Engineer: The target is bacterial large ribosomal subunit protein uL18: MSYLKNKLQDKIRKYLRRKNRVNAKIKAQQAQYRLLVDRSNLYVTAQVLDLAGNVVASCSDKGLAGTTKTERAAAAGEAFAATLKQKGVEKIAFDRNGYLYHGRIKAFADGVRKGGIQF
The starting binder is a nanobody: EVQLVESGGGVVQPGGSLRLSCAASGFTISTYQLYWYRQAAGIERELIAAILIHGTTNYVDSVKGRFTISRDNSENTMYLQMNSLRAEDTGLYYCARLNVILSDGYVVGFTLSWGQGTLVTVSS

Modelled complex:
Amino acid sequence: MSYLKNKLQDKIRKYLRRKNRVNAKIKAQQAQYRLLVDRSNLYVTAQVLDLAGNVVASCSDKGLAGTTKTERAAAAGEAFAATLKQKGVEKIAFDRNGYLYHGRIKAFADGVRKGGIQF
Amino acid sequence: EVQLVESGGGVVQPGGSLRLSCAASGFTISTYQLYWYRQAAGIERELIAAILIHGTTNYVDSVKGRFTISRDNSENTMYLQMNSLRAEDTGLYYCARLNVILSDGYVVGFTLSWGQGTLVTVSS
Repeated sequence: MSYLKNKLQDKIRKYLRRKNRVNAKIKAQQAQYRLLVDRSNLYVTAQVLDLAGNVVASCSDKGLAGTTKTERAAAAGEAFAATLKQKGVEKIAFDRNGYLYHGRIKAFADGVRKGGIQF
Repeated sequence: EVQLVESGGGVVQPGGSLRLSCAASGFTISTYQLYWYRQAAGIERELIAAILIHGTTNYVDSVKGRFTISRDNSENTMYLQMNSLRAEDTGLYYCARLNVILSDGYVVGFTLSWGQGTLVTVSS
């Protein structure tokens, strides 16, 4: 019983890893837009670029109220996602621009994702 | 015409509770980020709570665990449940809606639409 359960659990783990890699590749191949983020000590900024490199939307968390810089970044991401959807942008490839995926960068990206943008 | 009307303020003893309401008209609250601010005498308005479009809530440390922001989309109304009130909570309470300023489809800034405020007094 424990031998068969372990083999089944290993097969499930391998399946989930393969499925996750395939899903990530499909999402990247379907994205016609790239979300490029940047940050300063005070603010997060973002641009959405089309495949030709043209900026089609941009945002900053400057002037947005928030209880912390991280919470402000998340609020900005959500508000930006709403404007992206109005422009017909539903899928993007996220570009962290060399920053680590945590802190304000992660908070902004999480806000964009919660606002209904796929990546 | 965007309007926000606060109500539910009053006089309460320390340790008491109040529920503030912010009735909205001219827009659907479920599609906007909404805020509660307060203003004590001689002090600038301060953000105390936020509720994002998809339900994420944020609070300043001084009210965490005591205040709860919520909304009822069927009544187009936002609430602030205030428990364990303290003297320093005394002030004028405002609700606000986030406006996104666009230029040619770019976000160039944010502004707030404000209510008129409701007074909360915490005294023995």
Where do they meet?

Analyst: The binder's CDR1 and CDR2 face the target helix carrying Ala75 and Glu78. CDR3 runs along the target strand around Ser58 and reaches Leu64, in a loop that also meets the binder's framework. Numbering is sequential along each chain. All structures and effects on binding here are computed, so they are plausible estimates rather than measurements.

Engineer: What do the binder mutations p.Tyr59Val and p.Phe110Asn do?

Analyst: Predicted affinity decreases. Tyr59 only grazes target Thr67, while Phe110 rests against target Leu64. Losing that hydrophobic contact may matter, but the variant has no reliable pose.

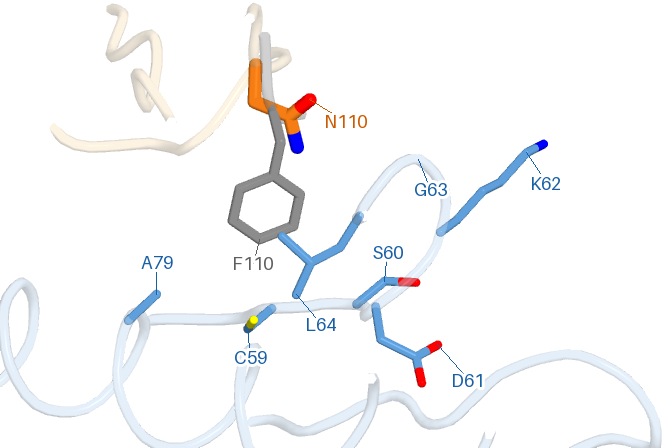
p.Phe110Asn overlaid on the earlier pose near target Leu64, with the old side chain gray, the new orange and target residues blue. These views use one predicted model apiece and draw its polar contacts as dashes; some don't hold up in repeat predictions, and the text doesn't count them.

Engineer: And p.Tyr106Phe with p.Phe110Ile?

Analyst: The pair decreases predicted affinity. Phenylalanine lacks the hydroxyl with which Tyr106 presumably bonds to the target's Val55 backbone, and isoleucine reshapes the side chain facing target Leu64. The new contacts are uncertain.

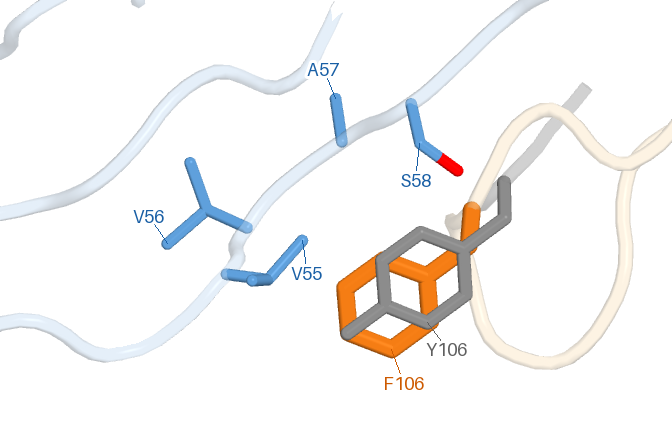
p.Tyr106Phe beside target Val55 to Ser58.

Engineer: What about p.Gln33Pro with p.His54Ser?

Analyst: Predicted affinity falls. Both original residues hydrogen-bond to target Glu78, and Gln33 also to the target's Ala75 backbone. Proline cannot donate such bonds and may distort CDR1, though no dependable pose confirms this.

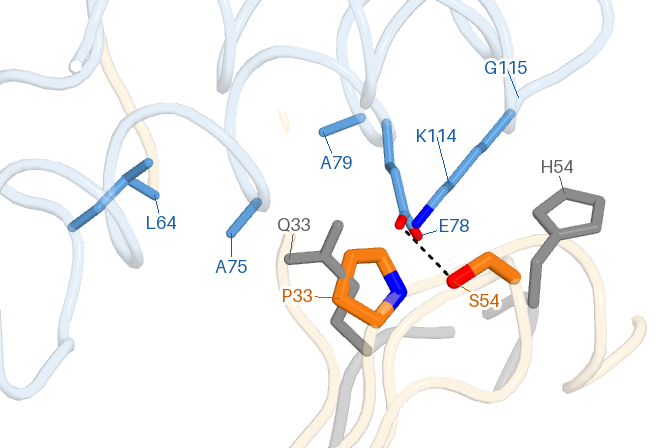
p.Gln33Pro and p.His54Ser near target Ala75, Glu78 and Lys114.

Engineer: How do p.Thr56Asp and p.Phe110Gln fare?

Analyst: They decrease predicted affinity. Thr56 hydrogen-bonds to target Lys114. Aspartate could in principle pair with that lysine, but glutamine is a polar partner for target Leu64, and the variant cannot be placed confidently.

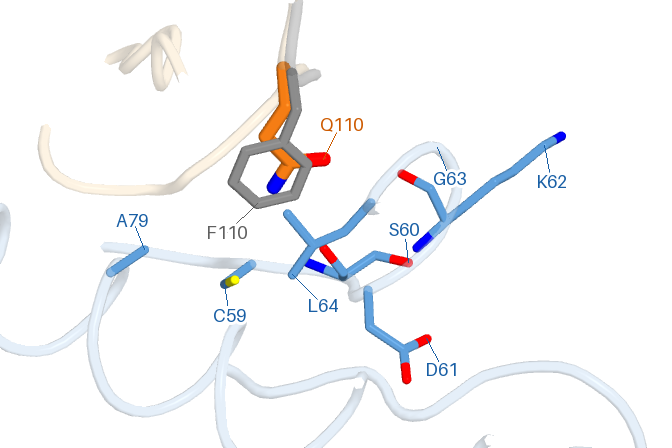
p.Phe110Gln overlaid on the earlier pose near target Leu64 and Ala79.

Engineer: And p.Tyr106Asn with p.Phe110His?

Analyst: Predicted affinity decreases, so the start remains the best design so far. CDR3 gives up a ring lying along target Val55 to Ser58, and its ring at target Leu64 becomes more polar. What contacts replace these is unclear.

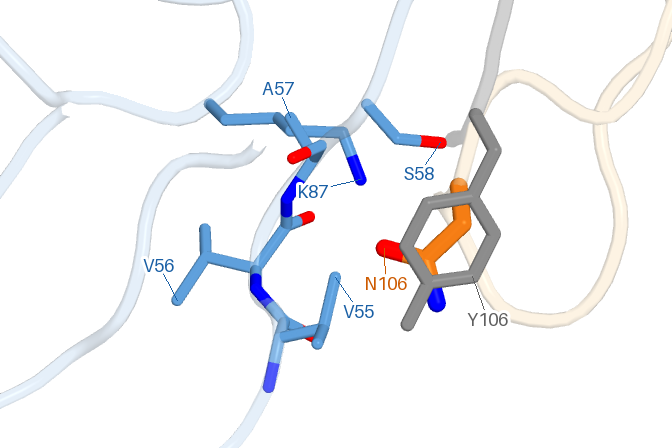
p.Tyr106Asn near target Val55 to Ser58 and Lys87.

Engineer: What happens with p.His54Ser and p.Asp104Ser?

Analyst: Predicted affinity increases greatly, and both mutations carry forward. Ser54 keeps histidine's hydrogen bonds to target Glu78 and its contact with target Lys114. Asp104 only brushes target Lys87, and Ser104 has no stable partner. Binder Gln33 loses its bond to target Glu78 and binder Ile53 its packing there, so the contacts don't explain the gain.

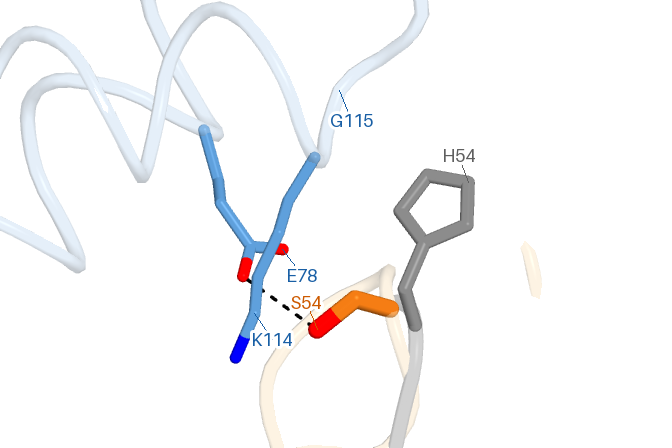
p.His54Ser beside target Glu78 and Lys114.

Engineer: On that design, what do p.Thr56Ala and p.Phe110Arg do?

Analyst: They sharply decrease predicted affinity. No trustworthy pose emerges, but alanine lacks a hydroxyl for target Lys114, and arginine brings charge where target Leu64 probably prefers a nonpolar neighbor.

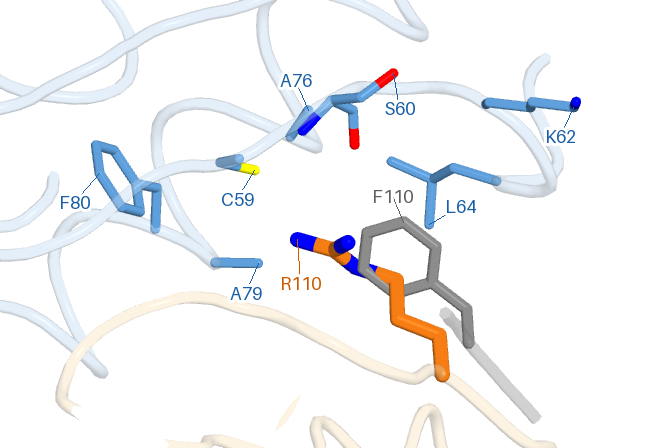
p.Phe110Arg overlaid on the earlier pose near target Leu64, Ala76 and Phe80.

Engineer: And p.Ser54Gly with p.Phe110Met?

Analyst: Predicted affinity drops steeply. Glycine removes the hydroxyl facing target Glu78 and may loosen CDR2, while methionine offers target Leu64 a flexible chain instead of a flat ring. With the pose uncertain, either could be responsible.

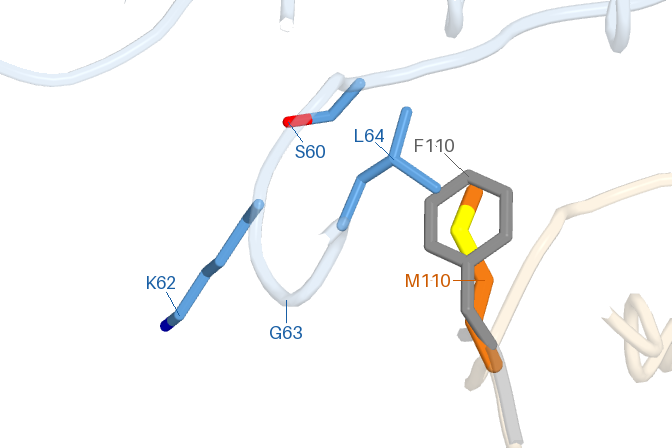
p.Phe110Met overlaid on the earlier pose near target Ser60 and Leu64.

Engineer: How about p.Gln33Ile with p.Tyr106Asn?

Analyst: Predicted affinity increases, making this the best design so far. Ile33 keeps the contact with target Ala75, whose methyl group plausibly suits a nonpolar partner. Asn106 trades tyrosine's strand packing and bond to target Val55 for hydrogen bonds to the backbone and side chain of target Ser58. Binder Leu52 also gains contact with target Ala74. The same Asn106 accompanies a loss when paired with p.Phe110His, so paired mutations are hard to judge individually.

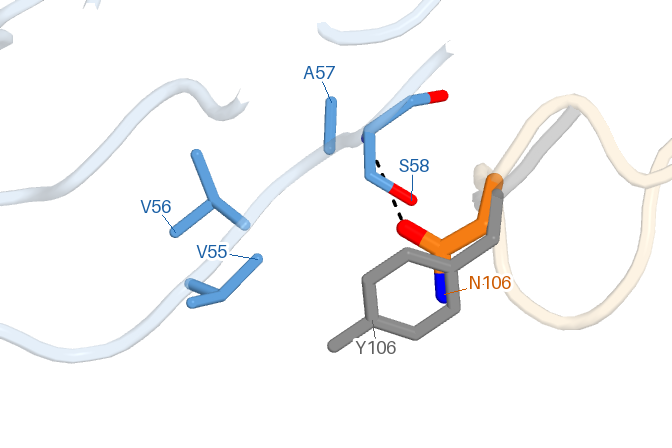
p.Tyr106Asn beside target Val55 to Ser58.

Engineer: From there, what about p.Leu102Tyr and p.Gly105Asp?

Analyst: There is a large decrease in predicted affinity. Tyr102 keeps leucine's contact with target Thr83 and adds a hydrogen bond. Asp105 forms a salt bridge with target Lys87, which glycine hardly touches. These contacts don't explain the loss, though stripping water from polar groups may cost more than the bonds repay.

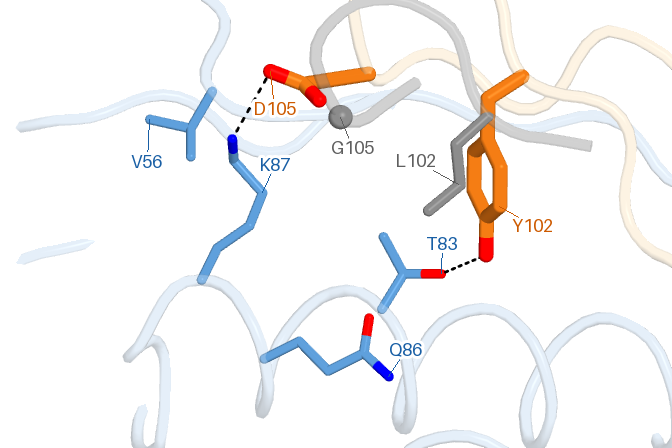
p.Leu102Tyr and p.Gly105Asp near target Thr83 and Lys87.

Engineer: And p.Leu102Ser with p.Val107Asn?

Analyst: That trial decreases predicted affinity. Ser102 loses contact with target Thr83. Asn107 hydrogen-bonds to target Ser58 but lacks valine's backbone pairing there and its packing against target Cys59. The backbone pairing shifts to binder Asn106, so the loss may reflect reduced packing and a rearranged CDR3.

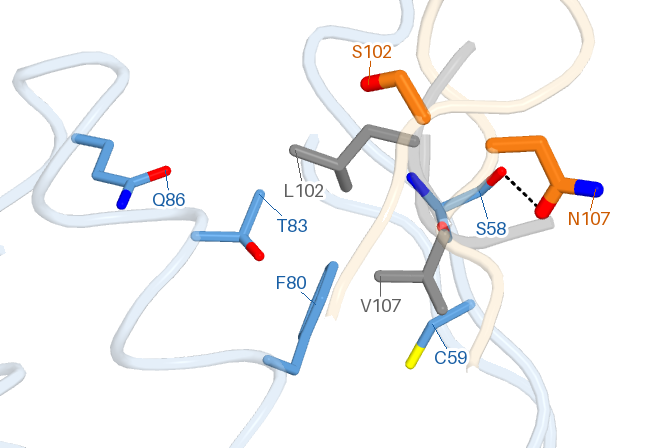
p.Leu102Ser and p.Val107Asn near target Ser58, Cys59 and Thr83.

Engineer: What do p.Ile33Leu and p.Asn106Val give?

Analyst: A much lower predicted affinity. Leu33 still meets target Ala75 and adds Ala79, but Val106 cannot reproduce asparagine's side-chain hydrogen bonding and only skims target Ser58. That seems the likelier cause.

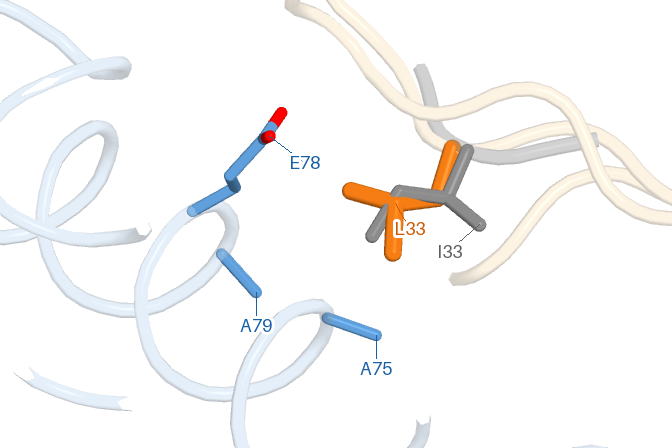
p.Ile33Leu beside target Ala75, Glu78 and Ala79.

Engineer: And p.Ile33Ala with p.Asn106Val?

Analyst: Predicted affinity again decreases greatly. Alanine offers target Ala75 less surface, although this variant's placement is unreliable. Both trials share Val106, which points toward the lost bonds to target Ser58 without isolating them.

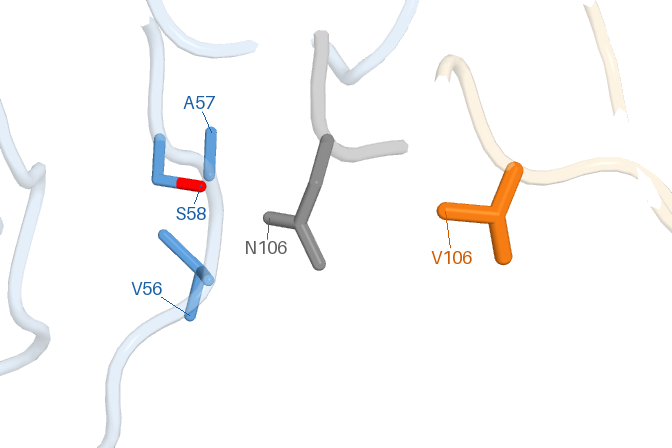
p.Asn106Val overlaid on the earlier pose beside target Val56 to Ser58.

Engineer: How does p.Ile33Val with p.Gly105Leu compare?

Analyst: It decreases predicted affinity. Unlike glycine, Leu105 nestles against target Val56, Ala57 and Lys87 and pairs with the target's Ser58 backbone. However, the shorter Val33 scarcely reaches target Ala75, and binder Thr56 loses its bond to target Lys114. Losses on the helices may outweigh gains along the strand.

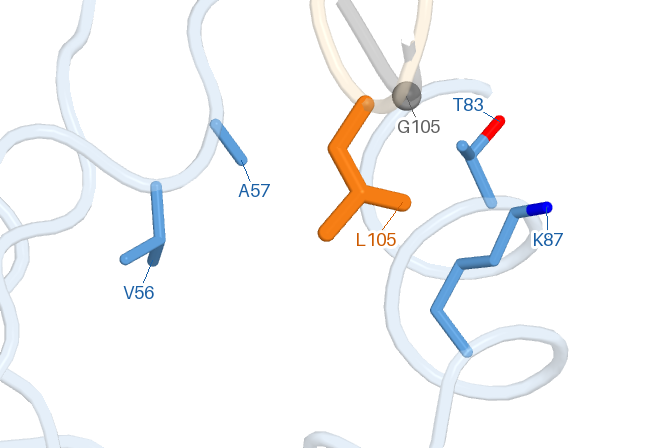
p.Gly105Leu near target Val56, Ala57 and Lys87.

Engineer: What about p.Leu52Asn and p.Tyr59Phe in CDR2?

Analyst: Predicted affinity falls sharply. Leu52 covers target Ala74, Ala75 and Glu78, whereas Tyr59 is peripheral. A polar residue on that alanine patch is the stronger suspect, but there is no firm pose to check.

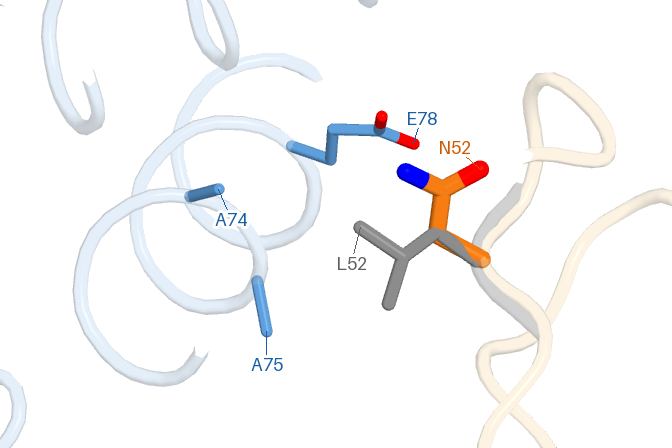
p.Leu52Asn overlaid on the earlier pose near target Ala74, Ala75 and Glu78.

Engineer: And p.Asn106Tyr with p.Leu112Pro?

Analyst: Together they decrease predicted affinity. Tyrosine regains its strand packing and bond to target Val55 but gives up the hydrogen bonds to target Ser58. Binder position 112 makes no lasting contact either way, though proline could alter the shape of CDR3.

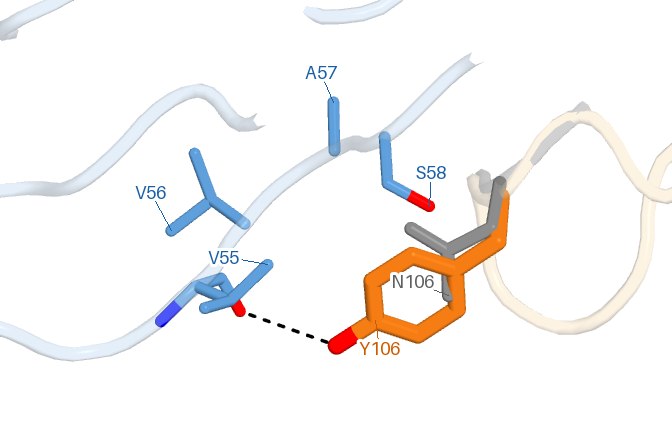
p.Asn106Tyr beside target Val55 to Ser58.

Engineer: What comes of p.Ile33Pro with p.Phe110Trp?

Analyst: A large decrease in predicted affinity. Trp110 retains target Leu64, adds target Cys59, Ala76 and Ala79, and bonds to the target's Ser60 backbone. Pro33, however, loses target Ala75. Both trials with Pro33 fare worse, so proline may be responsible, and tryptophan's own effect remains unknown.

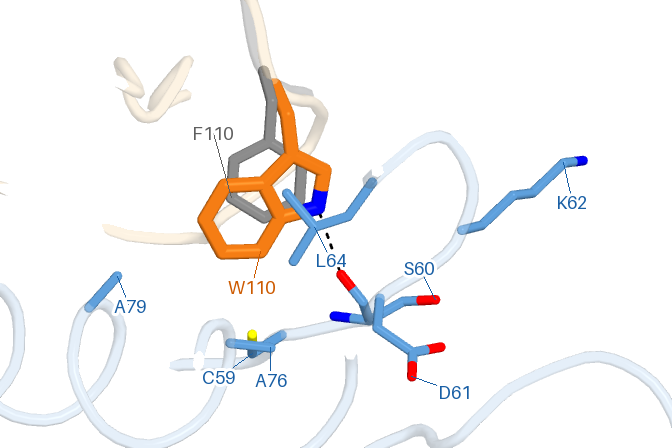
p.Phe110Trp near target Cys59, Ser60, Leu64, Ala76 and Ala79.

Engineer: Which design is best overall?

Analyst: The one carrying p.Gln33Ile, p.His54Ser, p.Asp104Ser and p.Tyr106Asn, with a confidently modelled interface and predicted affinity far above the start: EVQLVESGGGVVQPGGSLRLSCAASGFTISTYILYWYRQAAGIERELIAAILISGTTNYVDSVKGRFTISRDNSENTMYLQMNSLRAEDTGLYYCARLNVILSSGNVVGFTLSWGQGTLVTVSS

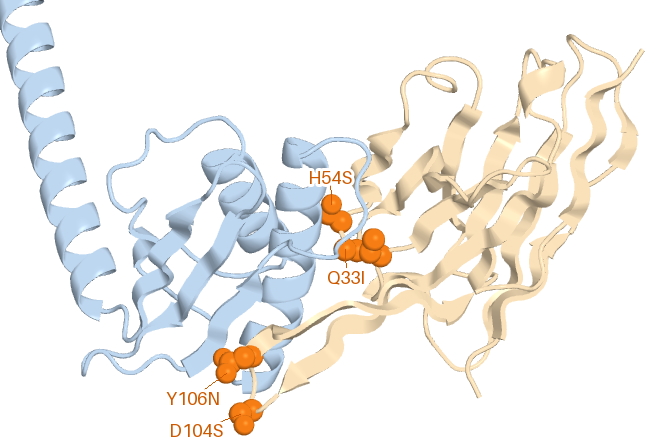
The final complex, with the target pale blue, the binder pale orange and side chains differing from the start as orange spheres.

Engineer: What does this target want from a binder?

Analyst: On the helices, the predictions favor nonpolar Ile33 and Leu52 over target Ala75, with small hydroxyl residues, Ser54 and Thr56, bonding to target Glu78 and Lys114. Along the strand, they favor Asn106 hydrogen-bonding to target Ser58 and Val107 pairing with its backbone. Hydrophobic Leu98 and Phe110 cover target Leu64, Leu102 meets target Thr83, and framework Leu47 and Val60 rest on the target loop around Thr67.

The predictions argue against proline or smaller side chains at binder position 33, valine at 106, and polar replacements at 52, 102, 107 or 110. Every trial replacing Phe110 lowers predicted affinity, although mutations always come in pairs, so each preference is an inference. Extra contacts, even a salt bridge, do not by themselves ensure higher predicted affinity.